Scientist: The target is the HPr family phosphocarrier protein from Marinococcus: MKQHSVRINLEEGLQARNTTALVRHALGYDCDIMVGKEDRWVDGKSLMGMMNLHGRKHEWLTLVTDGKEEATAMDALTAFLTTASSPKTGYSGSS

The starting nanobody, numbered sequentially along its chain, is: QVQLQESGGGLVQAGGSLRLSCAASGTISGGSIMGWYRQAPGKEREFVATIRIFGRTKYADSVKGRFTISRDNAKNTVYLQMNSLKPEDTAVYYCAVKQLPAGPGGRNSQYWGQGTQVTVSS

Predicted complex (target, then binder):
Amino acid sequence: MKQHSVRINLEEGLQARNTTALVRHALGYDCDIMVGKEDRWVDGKSLMGMMNLHGRKHEWLTLVTDGKEEATAMDALTAFLTTASSPKTGYSGSS
Amino acid sequence: QVQLQESGGGLVQAGGSLRLSCAASGTISGGSIMGWYRQAPGKEREFVATIRIFGRTKYADSVKGRFTISRDNAKNTVYLQMNSLKPEDTAVYYCAVKQLPAGPGGRNSQYWGQGTQVTVSS
Repeated sequence: MKQHSVRINLEEGLQARNTTALVRHALGYDCDIMVGKEDRWVDGKSLMGMMNLHGRKHEWLTLVTDGKEEATAMDALTAFLTTASSPKTGYSGSS
Repeated sequence: QVQLQESGGGLVQAGGSLRLSCAASGTISGGSIMGWYRQAPGKEREFVATIRIFGRTKYADSVKGRFTISRDNAKNTVYLQMNSLKPEDTAVYYCAVKQLPAGPGGRNSQYWGQGTQVTVSS
């Protein structure tokens, strides 16, 4: 089991497009994925669950991955959530 | 504050079955992991089984195929169905709940029951 807290750096946070993309990534991994915000926990593979978190830029999430691909899933979801883009700087980040 | 109460222990002949229950009182978060551990006299406490809120289970190799963990989230209760019991299963069985914080700077909280005795006679 991997557990890691990340600060959302997506410019629009977890609005519909970002959340759909995140859930699509999560569905590709052979492990359980749980996402927590402010004592609410949702299935990271559930679009409705993830939308209901209403995650905004600069808010903290706790990711839990558990299964065969738990390490790869943690790294990918962390990178997705911490990625920022701008015309002046573009990052791909992790943890 | 989470309080745990185990029940269902007792004396049973080898090959028999028991079902343990653990009811949790207080607030349990959706990130909770519920489980069973056991301790035989003179031995270290050992992992038996865990179950997550979304139903994923893990078992110790020594109990796979014989024990089944389940949870009722509406009742905050975890169960351990123990079949094909062996004398080496004799131990005090402890319920445990691990709560995961949904934010930075929080610590995992672990709560334990007082234990229930399981004795398997040959």

Colleague: All the structures and outcomes here are computed predictions, with nothing measured in an assay.

Scientist: The first design swaps P104Y in the binder's CDR3. What happens?

Colleague: Predicted binding is essentially unchanged. Tyrosine rests against the target's W60 as proline does, and the backbone of binder G103 adds a hydrogen bond to target S5. Either ring seems to suit the tryptophan. The starting design remains the current lead.

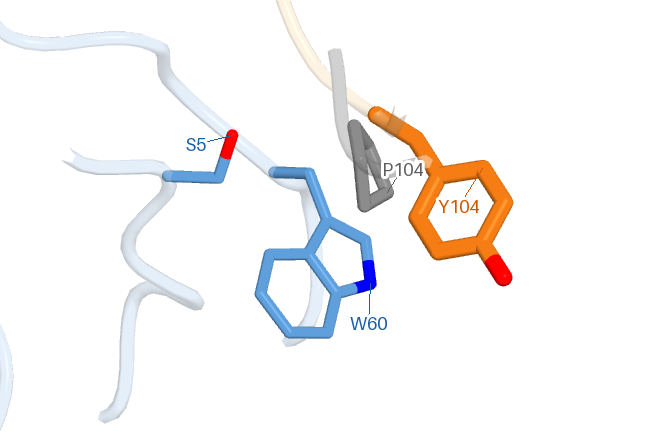
P104Y near target S5 and W60, with the old side chain gray, the new one orange and target residues blue. In every panel, a dashed line is a polar contact in that particular model; only those that persist from model to model count as bonds in the text.

Scientist: What about R52H in CDR2 together with L100F in CDR3?

Colleague: That improves predicted binding. Position 52 gives up its salt bridge with target D66, and the histidine lies against D32 and M34. Phenylalanine keeps leucine's contacts with target W41 and V64 and also reaches M1, Q3 and M34, while binder P101 and A102 lose some contacts. A broader ring may cover this mostly nonpolar patch better, though the swaps aren't separated. Both enter the current lead.

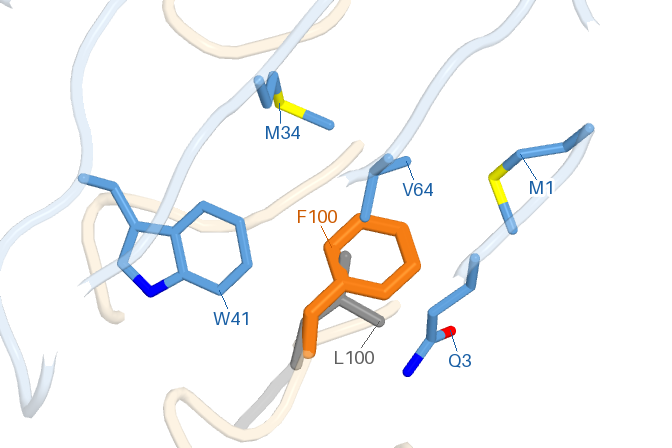
L100F among target M1, Q3, M34, W41 and V64.

Scientist: And K98F with A102F, both in CDR3?

Colleague: Predicted binding is sharply reduced, so neither is kept. In the current lead, K98 touches target M1 and A102 touches E38. With the two phenylalanines, the nanobody can't be placed reliably, leaving no contacts to show which swap is responsible.

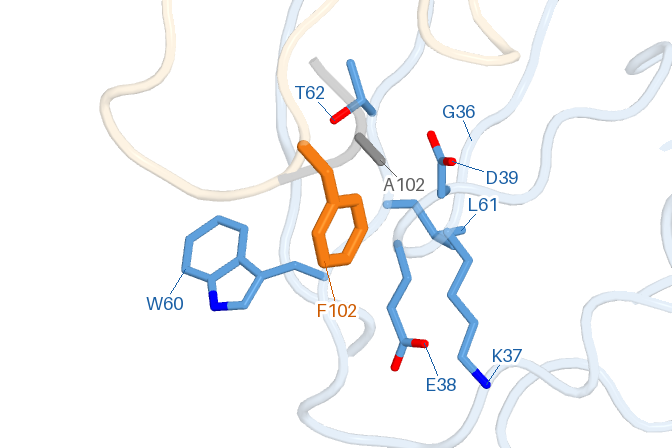
A102F with target G36, K37, E38, D39, W60, L61 and T62.

Scientist: Next comes a swap in each loop: G30K in CDR1, K58R in CDR2 and P101Y in CDR3.

Colleague: Predicted binding is improved, and this becomes the current lead. Arginine preserves lysine's salt bridge with target D66, while positions 30 and 101 stay at the fringe, only grazing the target around W41. The visible gain is at binder A102, which now nestles against target G36, K37 and W41. CDR3 may be sitting better, but no single swap can take the credit.

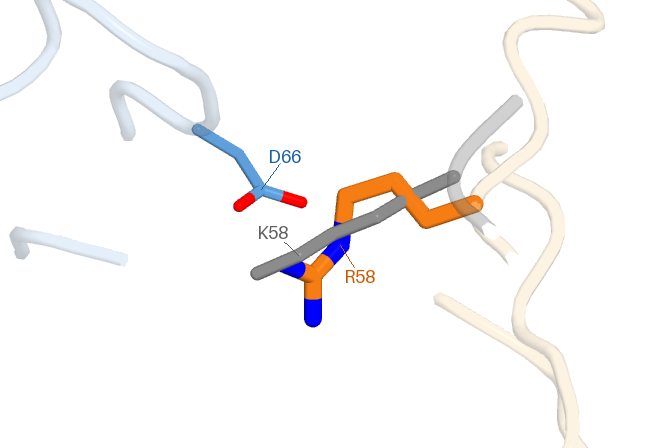
K58R beside target D66.

Scientist: How does I33K in CDR1 fare alongside Y101S in CDR3?

Colleague: The pair reduces predicted binding and is dropped. Isoleucine lies against target M34, whereas lysine only brushes M1 and D66. Serine is as peripheral as the tyrosine it replaces, and binder F100 loses touch with target Q3. Trading a nonpolar contact for a charge with no firm partner is a plausible cost, though Y101S may contribute.

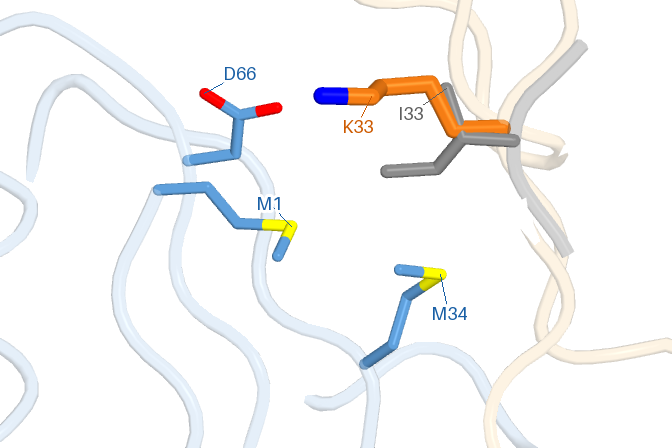
I33K near target M1, M34 and D66.

Scientist: Suppose CDR3 takes F100V, A102G and R107E.

Colleague: There is a large reduction in predicted binding. Valine no longer reaches target M34, glycine gives up alanine's close fit around G36, K37, E38 and W41, and position 107 loses its backbone hydrogen bond to Q3. Binder Y101 picks up a backbone bond to Q3, but the loop probably loses too much contact overall. The current lead stands.

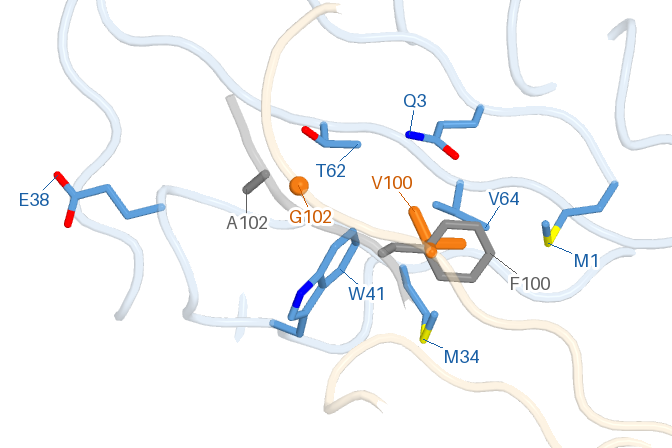
F100V and A102G with target M1, Q3, M34, E38, W41, T62 and V64.

Scientist: What do A102K and G103Q do in that same loop?

Colleague: They leave predicted binding about unchanged, although the nanobody shifts position. Lysine touches only target E38, and glutamine loses glycine's backbone hydrogen bonds to S5 and T62. Binder R56 and R58 lose their salt bridges, while T50 and H52 form hydrogen bonds to target D32 and D43, respectively. Those gains may offset the losses. Neither swap is carried forward.

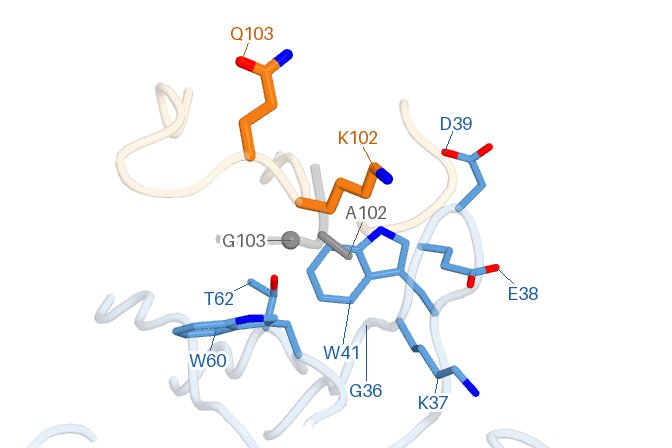
A102K and G103Q with target G36, K37, E38, D39, W41, W60 and T62.

Scientist: What if H52R and F100L restore the starting residues in CDR2 and CDR3?

Colleague: Predicted binding is reduced, and the reversal is discarded. In this comparison histidine makes a hydrogen bond to target D66, which arginine turns into a salt bridge. Leucine loses target Q3, as do the backbones of binder G106 and R107, and A102 comes away from target E38. The salt bridge apparently doesn't make up for a looser CDR3.

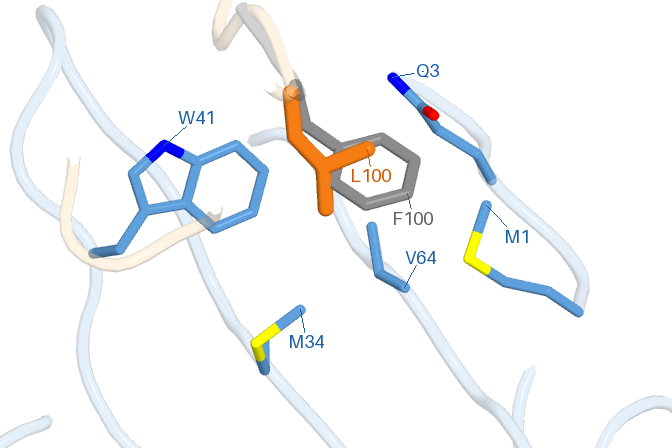
F100L with target M1, Q3, M34, W41 and V64.

Scientist: And H52R and F100L with G31P added in CDR1?

Colleague: Again predicted binding is reduced. Proline settles against target M34 and W41, where glycine makes only a glancing contact, and R52 pairs with D66. But leucine holds only W41 and V64, and binder I33, F54 and K98 lose target M34, V42 and M1, respectively. Despite some new contacts nearby, proline doesn't rescue the pair, so the current lead stays.

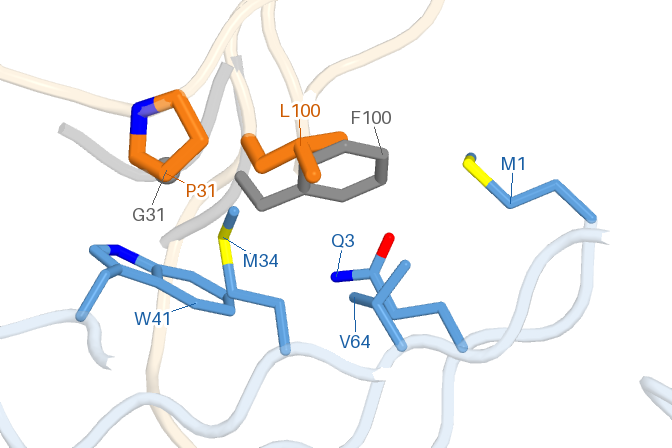
F100L and G31P near target M1, Q3, M34, W41 and V64.

Scientist: What does P104G do alone in CDR3?

Colleague: It reduces predicted binding and isn't kept. Proline lies against target W60, while glycine makes no lasting contact. Since tyrosine is tolerated here, the likely requirement is a side chain that can meet the tryptophan. Glycine may also make the loop too flexible.

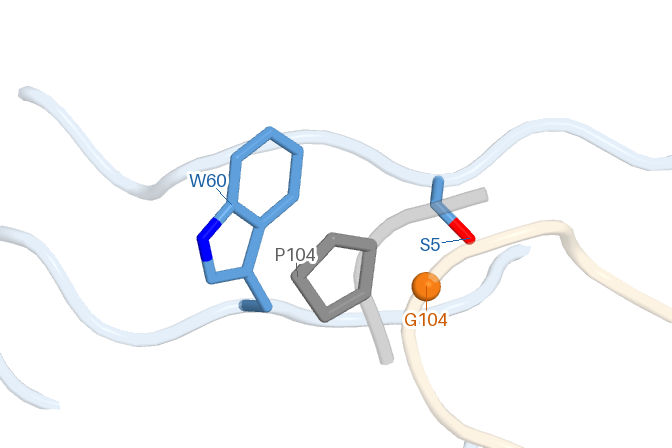
P104G near target S5 and W60.

Scientist: How about F100L paired with G105L, both in CDR3?

Colleague: Predicted binding comes out roughly unchanged, leaving the current lead in place. L100 loses target M1 and Q3 but retains M34, W41 and V64. Position 105 only skims target S5 with either residue. So leucine can serve at 100 in this setting, and the reductions seen with H52R can't be pinned on F100L alone.

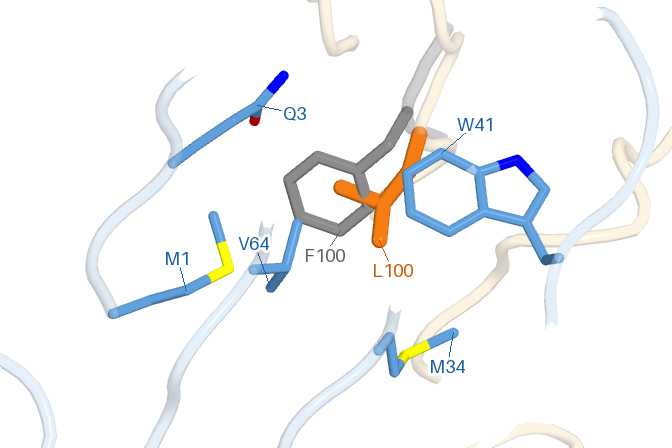
F100L against target M1, Q3, M34, W41 and V64.

Scientist: Now K98F by itself in CDR3.

Colleague: This swap improves predicted binding and joins the current lead. Both side chains touch target M1, but an aromatic ring is probably a better partner for methionine than a charged lysine is. In CDR2, R56 loses its salt bridge with target D32 and meets K45, while R58 sits closer against D66. The earlier sharp reduction now points toward A102F or that particular combination.

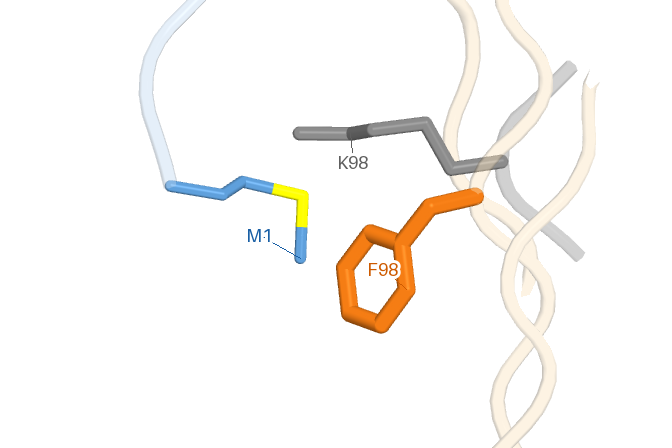
K98F beside target M1.

Scientist: What follows from H52T in CDR2 and G106P in CDR3?

Colleague: Predicted binding is improved, so both are carried forward. Threonine keeps histidine's contacts with target D32 and M34. Proline replaces glycine's backbone hydrogen bond to target Q3 with close contact against Q3 and S5, though binder A102 loses target E38. Proline may brace the loop against that strand, but its share can't be separated from threonine's.

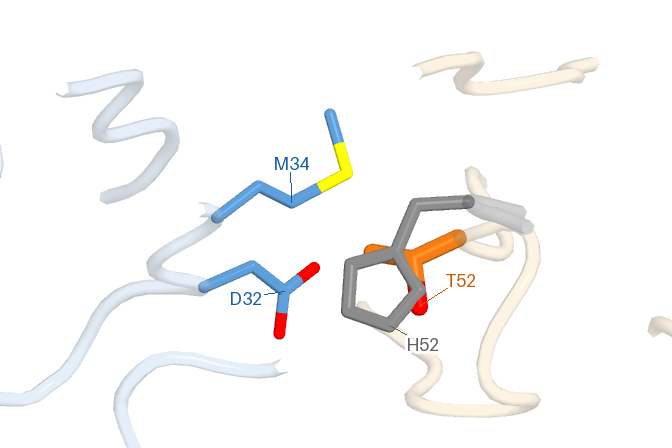
H52T next to target D32 and M34.

Scientist: Then R58H in CDR2 with A102Y in CDR3?

Colleague: Overall, predicted binding is close to unchanged, and neither is adopted. Histidine loses arginine's salt bridges with target D32 and D66, retaining only contact with G67. Tyrosine leaves target W41 but extends to E38, W60 and L61, forming a hydrogen bond to W60's backbone. A gain may be cancelling a loss. Position 102 can evidently hold an aromatic ring here, so bulk alone doesn't explain the design with A102F.

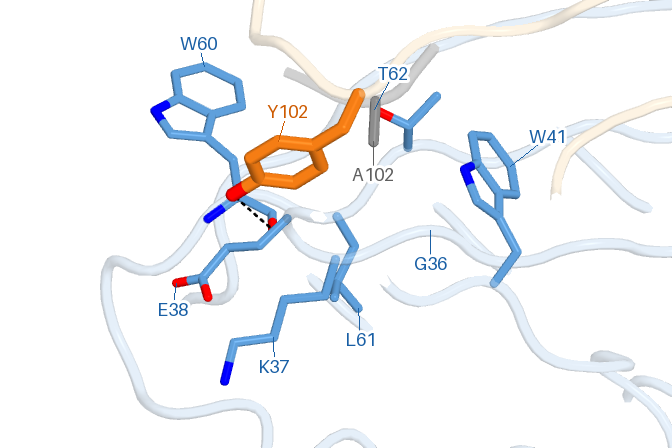
A102Y among target G36, K37, E38, W41, W60, L61 and T62.

Scientist: Consider S32N in CDR1, F54H in CDR2 and F100R in CDR3.

Colleague: Predicted binding is greatly reduced, with no dependable placement for the nanobody, so the current lead holds. Binder S32 is only marginally in touch with target M34, but F54 covers M34, W41, V42 and D43, and F100 covers M1, M34, W41 and V64. Putting polar or charged groups in place of both phenylalanines probably undermines the hydrophobic center, although the individual effects are unknown.

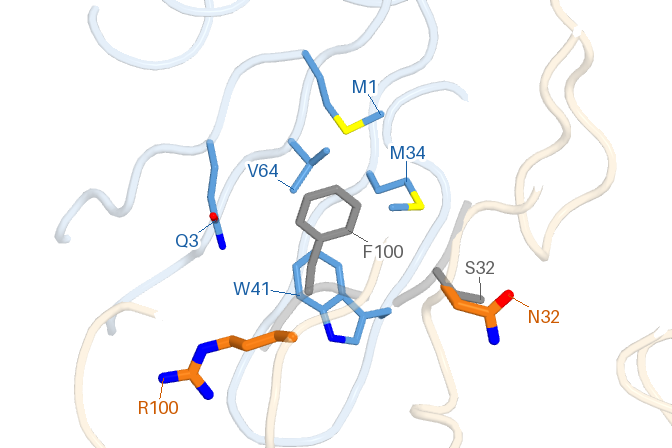
F100R and S32N, laid onto the earlier design's pose, with target M1, Q3, M34, W41 and V64.

Scientist: What about Y101P and A102S in CDR3?

Colleague: They reduce predicted binding substantially and are set aside. Proline, like tyrosine, hardly engages the target. Serine trades alanine's fit against target G36, K37 and W41 for contact with E38 and hydrogen bonds to D39, while binder P106 lifts away from target Q3 and S5. The loop seems to be reseated, with the new hydrogen bonds failing to compensate.

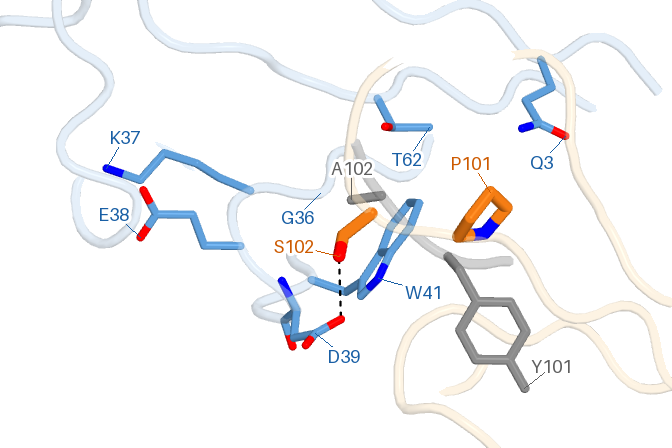
A102S and Y101P with target Q3, G36, K37, E38, D39, W41 and T62.

Scientist: And two aspartates in CDR3, G103D and P104D?

Colleague: With those, predicted binding is reduced. Position 103 exchanges its backbone hydrogen bonds to target S5 and T62 for one to the backbone of E38, and position 104 loses W60, as it does with glycine. Negative charge near the target's acidic E38 and D39 may add to the cost. The current lead keeps G103 and P104.

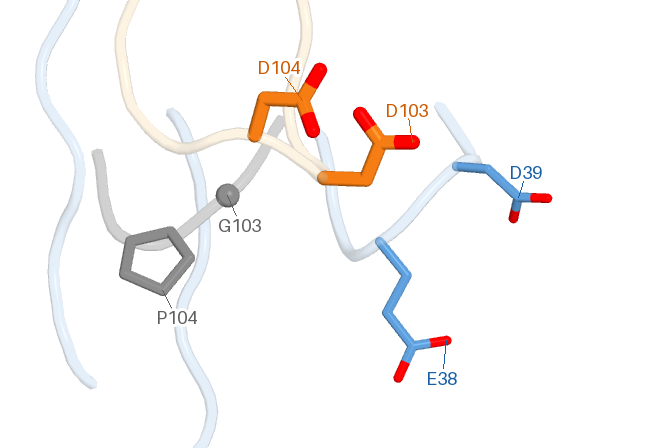
G103D and P104D near target E38 and D39, with the old binder laid onto the new pose.

Scientist: What is the effect of N108V, farther along CDR3?

Colleague: Predicted binding is practically unchanged. Asparagine's hydrogen bond to target Q3 gives way to nonpolar contact with the same residue, and binder R107 loses its backbone bond to Q3. Those hydrogen bonds look replaceable, but with no gain, N108 stays.

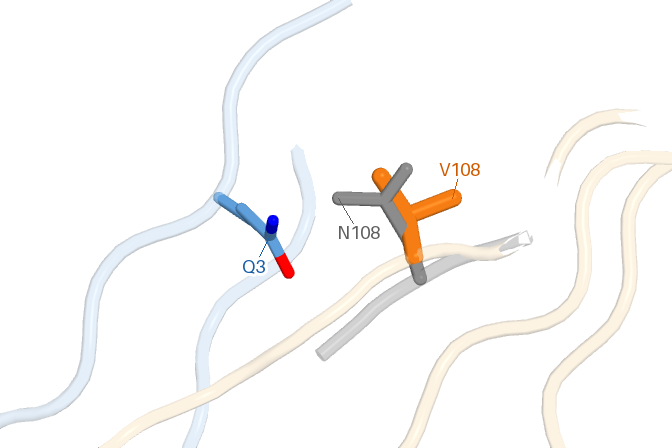
N108V beside target Q3.

Scientist: How do F100L and Y101R fare together in CDR3?

Colleague: Predicted binding is strongly reduced, and both are rejected. Leucine loses target M1, while position 101 goes from a faint contact to a backbone hydrogen bond with Q3. Farther along, binder P104 leaves target W60, and P106 leaves Q3 and S5. Leucine is tolerated alongside G105L, so arginine or the combination may be displacing the loop. Every design that replaces Y101 has reduced predicted binding, though each also carries another swap.

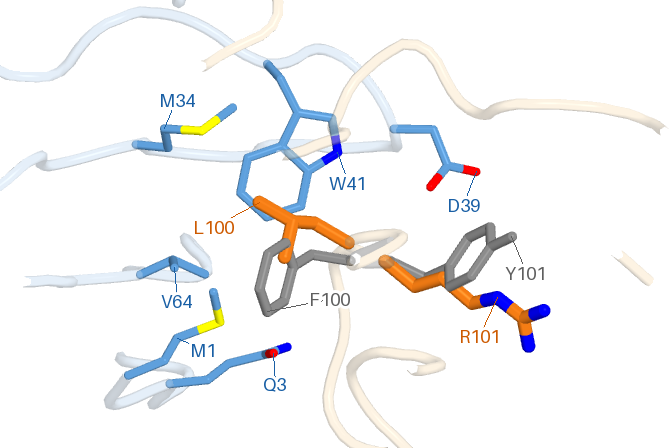
F100L and Y101R with target M1, Q3, M34, D39, W41 and V64.

Scientist: Which design comes out best overall?

Colleague: The current lead, carrying G30K, R52T, K58R, K98F, L100F, P101Y and G106P relative to the start. Its predicted binding is greatly improved, and its interface is modelled with confidence. The sequence is: QVQLQESGGGLVQAGGSLRLSCAASGTISKGSIMGWYRQAPGKEREFVATITIFGRTRYADSVKGRFTISRDNAKNTVYLQMNSLKPEDTAVYYCAVFQFYAGPGPRNSQYWGQGTQVTVSS

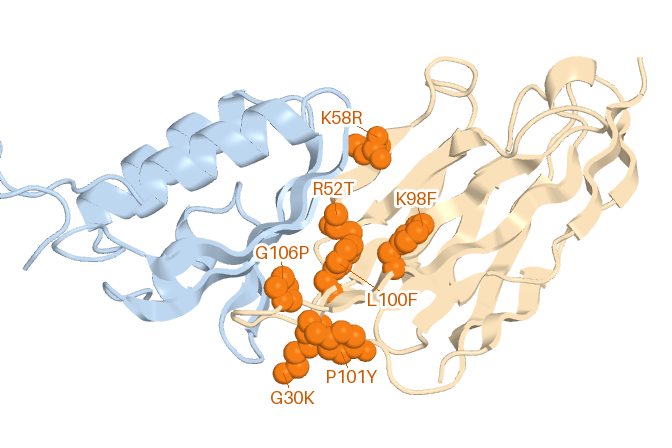
The final complex, with the target pale blue, the binder pale orange and side chains that differ from the start as orange spheres.

Scientist: So what does this target want from a binder?

Colleague: The predictions favor nonpolar coverage of the target's exposed strands around M1, M34, W41 and V64. The binder supplies it through I33 and aromatic F54, F98 and F100, with leucine sometimes adequate at 100. Alongside them, small T52 fits against target D32 and M34. Positive side chains suit the acidic rim, where binder R56 pairs with target D43, and R58 with D32 and D66.

They also favor a closely seated CDR3. Binder A102 fits against target G36, K37 and W41, the backbone of G103 bonds to S5 and T62, proline or tyrosine at 104 meets W60, and P106 lies against Q3 and S5. Binder Y101 seems worth keeping despite its slight contact, while 108 accepts asparagine or valine.

The clearest thing to avoid is stripping the side chain from 104. On evidence from combined swaps, the predictions also disfavor charge at 33 or 100, histidine at 54, a return to arginine at 52, and aspartates at 103 and 104. At 102, glycine, serine and phenylalanine call for caution. An added hydrogen bond or salt bridge is not expected to help if the loop loses its fit in the process.